The starting design is a 70-residue helical minibinder set against a YceI family protein from Bacteroidota.

Target sequence: MMYKMKGILFGIMALLFQFSVAQSETPQVSFQVKKGFSTVKGTFEKVDYTIDLSSARPSAQGKAEIRSISTGNSRRDAHLQTENWFFAEKYPTVDVRSQRITKQSDGLYTGTFEIDIKGTKEVKEITFEVVEEAGKKVLKAEFELSLKTFHIGSGILKSLIGDTVKVKVALPF

Starting sequence: SNMSEAERKRAAMPKIMKLAEQLARAKEERRRRDGPESDGNLTEREKELMRQIYRLVYENNMEELLPEAL

This is the structural model for those sequences.
């Protein structure tokens, strides 16, 4: 998707440009999932990560604090912490660790990552890019995860929630 | 209706559960057929089942059944 937009977006684009430059200096981990006919969007406000792509063995890893989830609804944020969802008391972080990273071209990488959520591990191939924004390198990725794979969510109306979580990551390093 | 609120909820619960089960099966069948990326393109049957679930939930003041998370 092009970040340069047309029409009514020129004024918004100028504001978003300034906003994007400021946000490119902080880590951003966001997600979205369908709930009924609506979409729930959220972020992880506390993320610790290490990215080293210049060594002979490139690596990236990180932890996102489950209790830092913000969806714009405090009751939902608290509910996500419970045993039926993320069970933050027992599983306080989402852990991600690279197993292998291969450079494909300038600024384009493919890696295999072990993702540990709620005690379940999934190895997933993720393509990511590294761009320069505001004088810093930023790792950017978009990928999908399955709530069912990680045993997240329960209840008789769980089927109203989509299984696919779309994840967007922007990590300055 | 002259039914009490509790009687209405008891009558609605099995209908809601049946619809929820049908929706879960329809979603699983679609995913097997079309893959997990198809979650963005619900079938007309899935949409109709969801509409019926929401209708029964709101008509009977059973919003506590709705998932609060995600």
């Amino acid at each position: 998707m092009m970040y340069k937009m047309k029409g009514i977006l020129f004024g918004i684009m100028a504001l978003l440009f300034q906003f994007s430059v400021a946000q490119s200096e902080t880590p951003q981990v966001s997600f979205q999932v369908k709930k009924g006919f609506s979409t729930v969007k959220g972020t992880f406000e506390k993320v610790d990560y290490t990215i080293d792509l210049s060594s002979a063995r490139p690596s990236a890893q990180g932890k996102a604090e489950i209790r830092s989830i913000s969806t714009g609804n405090s009751r939902r944020d608290a509910h996500l912490q419970t045993e039926n969802w993320f069970f933050a008391e027992k599983y306080p972080t989402v852990d991600v660790r690279s197993q292998r990273i291969t450079k494909q071209s300038d600024g384009l990488y493919t890696g295999t990552f072990e993702i540990d959520i709620k005690g379940t591990k999934e190895v997933k191939e993720i393509t990511f890019e590294v761009v320069e924004e505001a004088g810093k390198k930023v790792l950017k990725a978009e990928f999908e995860l399955s709530l069912k794979t990680f045993h997240i969510g329960s209840g008789i109306l769980k089927s109203l929630i989509g299984d696919t979580v779309k994840v967007k990551v922007a990590l300055p390093f | 209706s002259n039914m009490s609120e509790a009687e209405r909820k008891r009558a609605a619960m099995p209908k809601i559960m049946k619809l929820a089960e049908q929706l879960a099966r329809a979603k699983e069948e679609r995913r097997r057929r079309d893959g997990p990326e198809s979650d963005g393109n619900l079938t007309e049957r899935e949409k109709e089942l969801m509409r019926q679930i929401y209708r029964l939930v709101y008509e009977n003041n059973m919003e506590e059944l709705l998932p609060e998370a995600l």

The binder's third helix lies across target Gly36, Phe37, Leu157 and Leu160. Its first helix meets target Ser159, its second Thr164, and its fourth Lys35, His79 and Ile161. All structures and binding changes here are computed, and none has been checked by experiment. Each round modifies the template, the best design so far.

Round 1 pairs Glu28→Leu with Asp39→Leu. The glutamate forms a salt bridge with target Lys148, and the aspartate hydrogen-bonds to target Thr164 near the like-charged Asp163. Benchmarked against the template, the variant ranks lower for predicted binding. The leucines only graze Lys148 and Thr164, so the lost polar bonds probably outweigh any relief from repulsion.

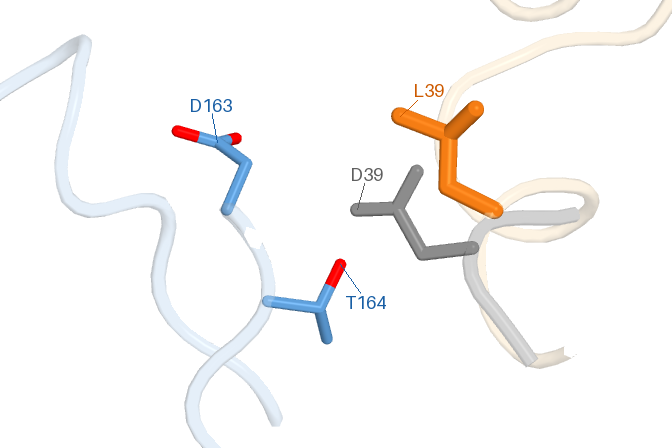
Asp39→Leu beside target Asp163 and Thr164, with the old side chain gray, the new one orange and target residues blue. The close-ups each come from a single predicted structure, whose polar contacts are dashed; a bond that most other predictions lack is treated as absent in the text.

Round 2 tries Met50→Leu and Ile53→Met. The methionine covers target Gly36, Phe37 and Leu160, the isoleucine Leu157 and Leu160. Under these swaps, interaction is expected to be strongly disfavoured. No reliable pose emerges, suggesting that this patch needs shape as well as hydrophobicity.

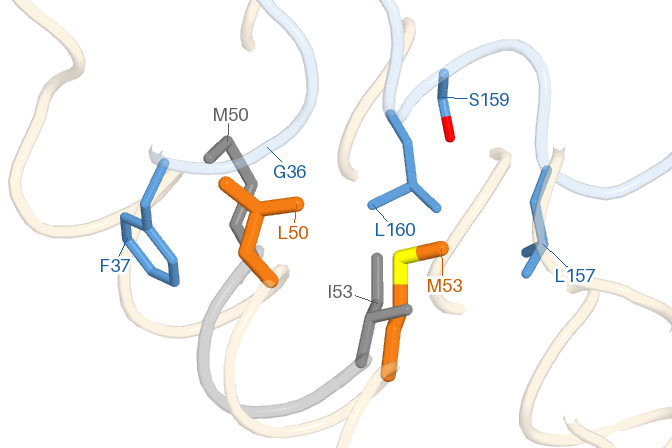
Met50→Leu and Ile53→Met among target Gly36, Phe37, Leu157 and Leu160.

Round 3 makes Ala20→Ile and Leu23→Arg, where the alanine's backbone and the leucine's side chain meet target Ser159. The change badly hurts predicted binding. The binder cannot be placed with confidence, perhaps because larger side chains crowd this close approach.

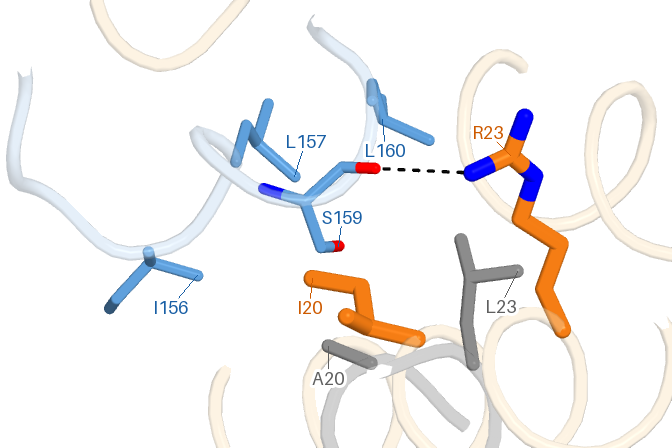
Ala20→Ile and Leu23→Arg near target Ile156, Leu157, Ser159 and Leu160.

Round 4 combines Leu23→Ser, beside target Ser159, with Leu70→Phe, where the terminal leucine skims target Lys35, Val40 and Arg76. Against the template, modelled binding ranks lower. Phe70 nestles among target Val33, Val40, Trp85 and Ile161, and Ser23 hydrogen-bonds to Ser159, but binder Ala20 and Lys27 lose their bonds to that serine. Disturbing the first helix may cost more than the ring gains.

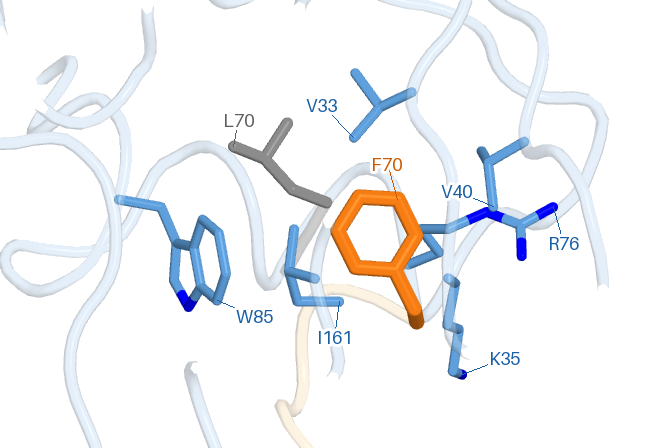
Leu70→Phe among target Val33, Val40, Trp85 and Ile161, with the old binder overlaid on the new pose.

Round 5 tests Leu23→Val, again at target Ser159, and Ala69→Ser, where the alanine brushes target Arg76 and His79. Interaction is predicted to be disfavoured. Val23 still meets Ser159 while Ser69 finds no lasting partner, so reduced nonpolar surface is a possible cause.

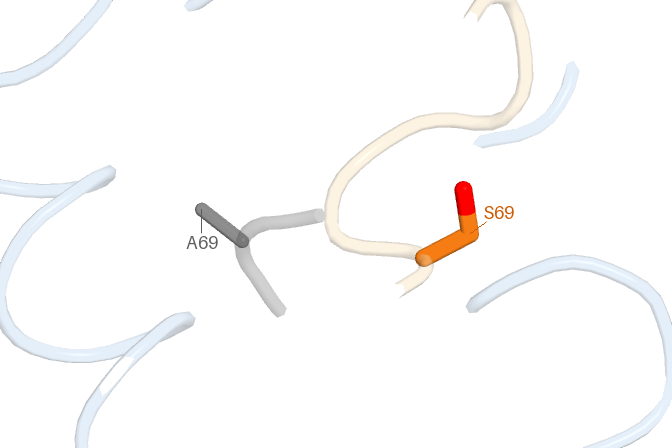
Ala69→Ser, with the old binder overlaid on the new pose.

Round 6 applies Ala69→Leu and Leu70→Val to tail residues lying loosely near target Arg76. The change hurts computed binding. Leu69 reaches target Arg76, Leu80, Trp85 and Ile161, and Val70 rests on target Lys35, gains that do not explain the result. The starting design remains the template.

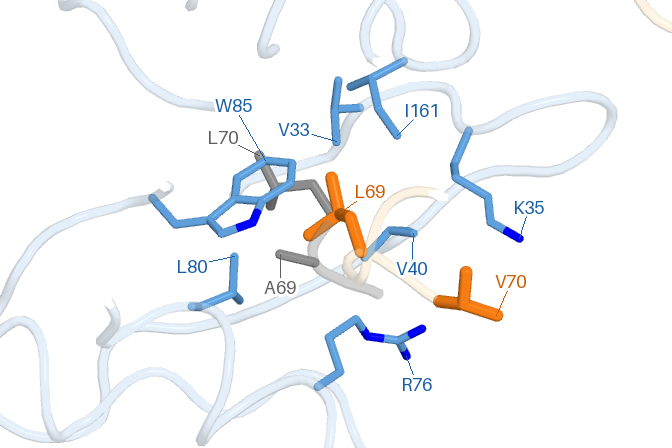
Ala69→Leu and Leu70→Val with target Lys35, Arg76, Leu80, Trp85 and Ile161.

Round 7 joins Asp39→Glu, at the hydrogen bonds to target Thr164, with Leu70→Met, at the light contact with target Lys35, Val40 and Arg76. Compared with the template, the variant ranks higher for predicted binding, and both swaps are kept. Glu39 lies along target Gly162 to Thr164, adding a bond to the Asp163 backbone. Met70 leans on target His79 and Trp85 and makes a main-chain hydrogen bond with Arg76. Longer, flexible side chains may reach these surfaces better, though neither swap can be credited alone.

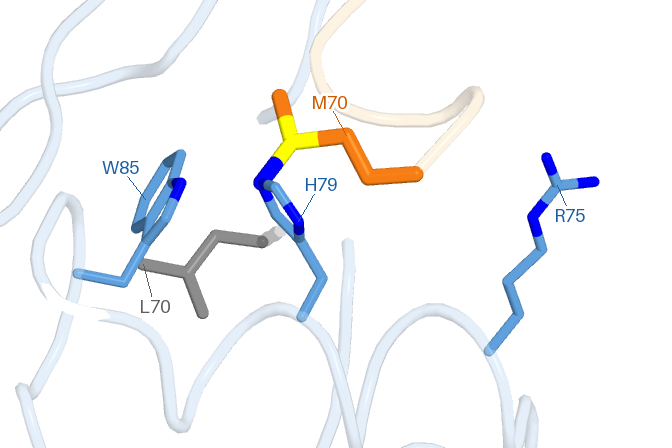
Leu70→Met near target Arg75, His79 and Trp85, with the old binder overlaid on the new pose.

Round 8 introduces Tyr54→Val and Met70→Ser. The tyrosine covers target Gly36, Phe37 and Leu160, the methionine His79 and Trp85. With this pair, interaction is expected to be heavily disfavoured. The pose becomes uncertain, plausibly because two separate patches lose bulky partners.

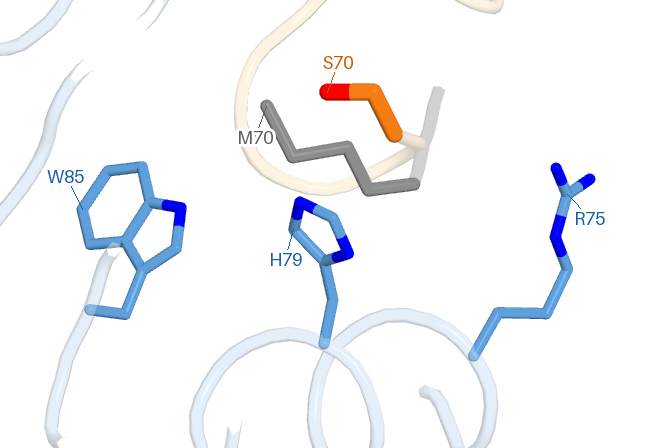
Met70→Ser near target Arg75, His79 and Trp85.

Round 9 makes Ala20→Lys, at the backbone bond to target Ser159, and Glu39→Ser, along target Gly162 to Thr164. The change greatly hurts modelled binding. No trustworthy complex results; lysine may crowd the first helix, or serine may fall short of the target backbone.

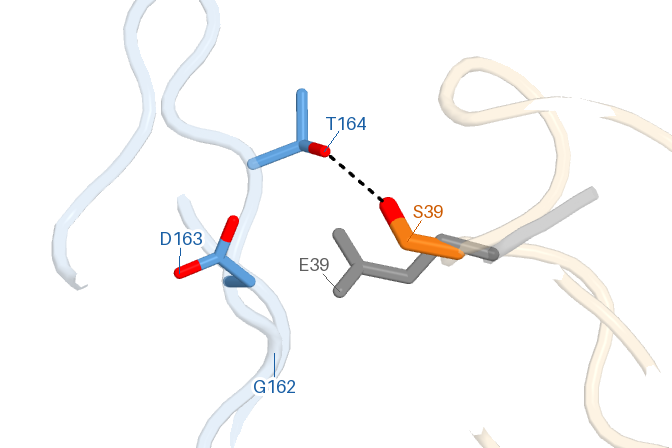
Glu39→Ser beside target Gly162, Asp163 and Thr164.

Round 10 tries Lys27→Leu and Leu65→Gly. The lysine bonds to the backbone of target Ser159, and the leucine sits against target Ile156 and Leu157. Predicted binding ranks far below the template's. The placement is unresolved, but leucine's side chain cannot hydrogen-bond, and glycine probably removes hydrophobic cover while loosening its helix.

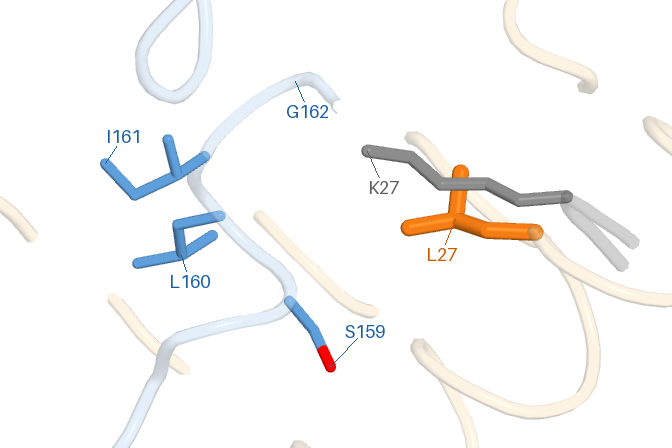
Lys27→Leu beside target Ser159 through Gly162.

Round 11 pairs Leu23→Lys, at target Ser159, with Lys47→Gln, where the lysine lies on target Phe37. Under this variant, interaction is predicted to be sharply disfavoured. There is no dependable pose to inspect. As with arginine earlier, a positive charge at binder position 23 may be hard to bury.

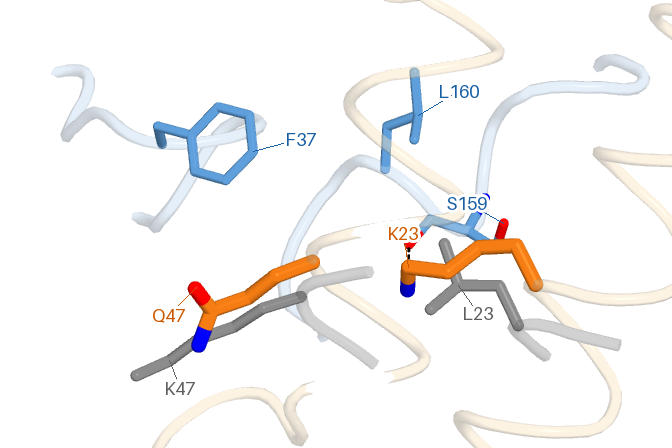
Leu23→Lys and Lys47→Gln with target Phe37, Ser159 and Leu160.

Round 12 tests Leu23→Phe, at target Ser159, and Val57→Ile, where the valine just reaches target Leu157. The change hurts predicted binding. Phe23 adds contact with target Leu160 and Ile57 stays peripheral, but binder Ile53 loses Leu160 and binder Ala20 its bond to Ser159. The ring may be displacing its neighbours.

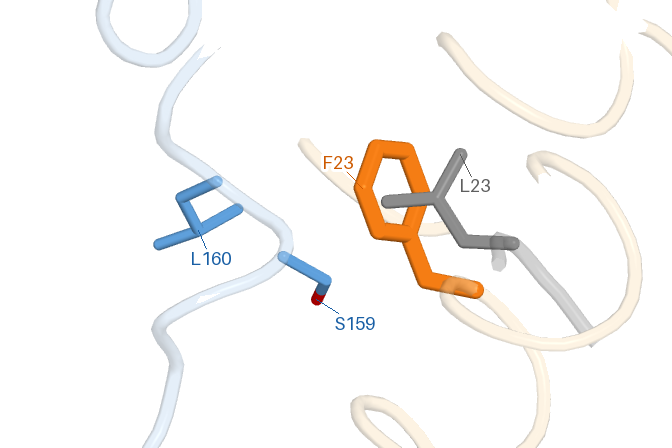
Leu23→Phe beside target Ser159 and Leu160.

Round 13 combines Glu39→Asp, along target Gly162 to Thr164, with Glu68→Asn, where the glutamate now rests on target Lys35. Set against the template, computed binding ranks lower. Asp39 keeps the hydrogen bonds but loses the close packing, and Asn68 moves to target Arg76. This fits a benefit from glutamate's length at position 39 without isolating it.

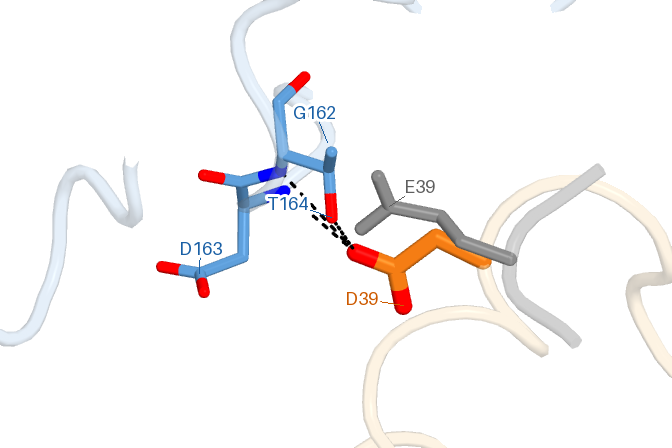
Glu39→Asp beside target Gly162, Asp163 and Thr164.

Round 14 makes Leu66→Thr and Glu68→Tyr. The leucine skims target Leu157 and Leu160, and the glutamate meets target Lys35. Interaction is expected to be disfavoured. Tyr68 spreads over target Lys35, Val40 and Arg76, while Thr66 stays marginal. These contacts leave the result unexplained, though threonine often suits helices poorly.

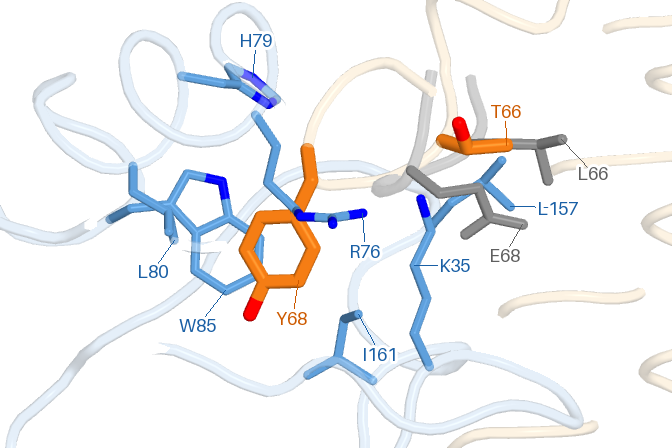
Leu66→Thr and Glu68→Tyr near target Lys35, Arg76, His79 and Leu157.

Round 15 tries Lys47→Glu, on target Phe37, and Pro67→Asp, where the proline now sits against target Leu157, Leu160 and Ile161. The change helps predicted binding, and both swaps are kept. Glu47 still lies on Phe37, and Asp67 forms a salt bridge with target Arg75. Binder Leu23, Leu66 and Ala69 gain contacts with target Leu160, Lys35 and Leu157 respectively, although binder Glu39 loses its bonds to target Thr164. The charge pair and resettled tail may explain the gain, but the swaps are not tested separately.

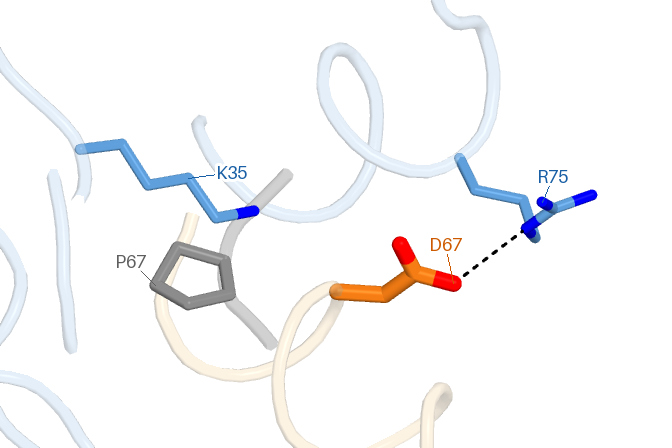
Pro67→Asp near target Lys35 and Arg75, with the old binder overlaid on the new pose.

The best design overall carries Asp39→Glu, Lys47→Glu, Pro67→Asp and Leu70→Met. It ranks far above the start for predicted binding, with a confidently modelled interface.

Final sequence: SNMSEAERKRAAMPKIMKLAEQLARAKEERRRRDGPESEGNLTEREEELMRQIYRLVYENNMEELLDEAM

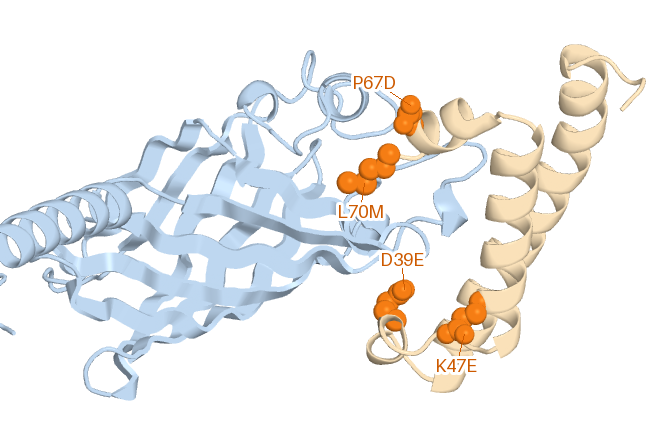
The final complex, with the target pale blue, the binder pale orange and side chains that differ from the start as orange spheres.

The predictions favour a hydrophobic centre, with binder Met50, Ile53 and Tyr54 over the patch formed by target Gly36, Phe37 and Leu160. Around target Ser159, they favour a small Ala20, a medium nonpolar Leu23 and a hydrogen-bond donor in Lys27. At the edges, they favour binder Glu39 against target Asp163, Glu47 on target Phe37, an acidic Asp67 facing target Arg75, and a flexible Met70 among target Val33, Arg76, Leu80, Trp85 and Ile161.

Because every swap comes paired, these preferences are inferences. They argue against reshaping the central hydrophobic residues, enlarging binder position 20, putting positive charge at 23, or shortening 39, 65 or 70. Extra tail contacts are not enough either, since several variants gain them and still lose predicted binding.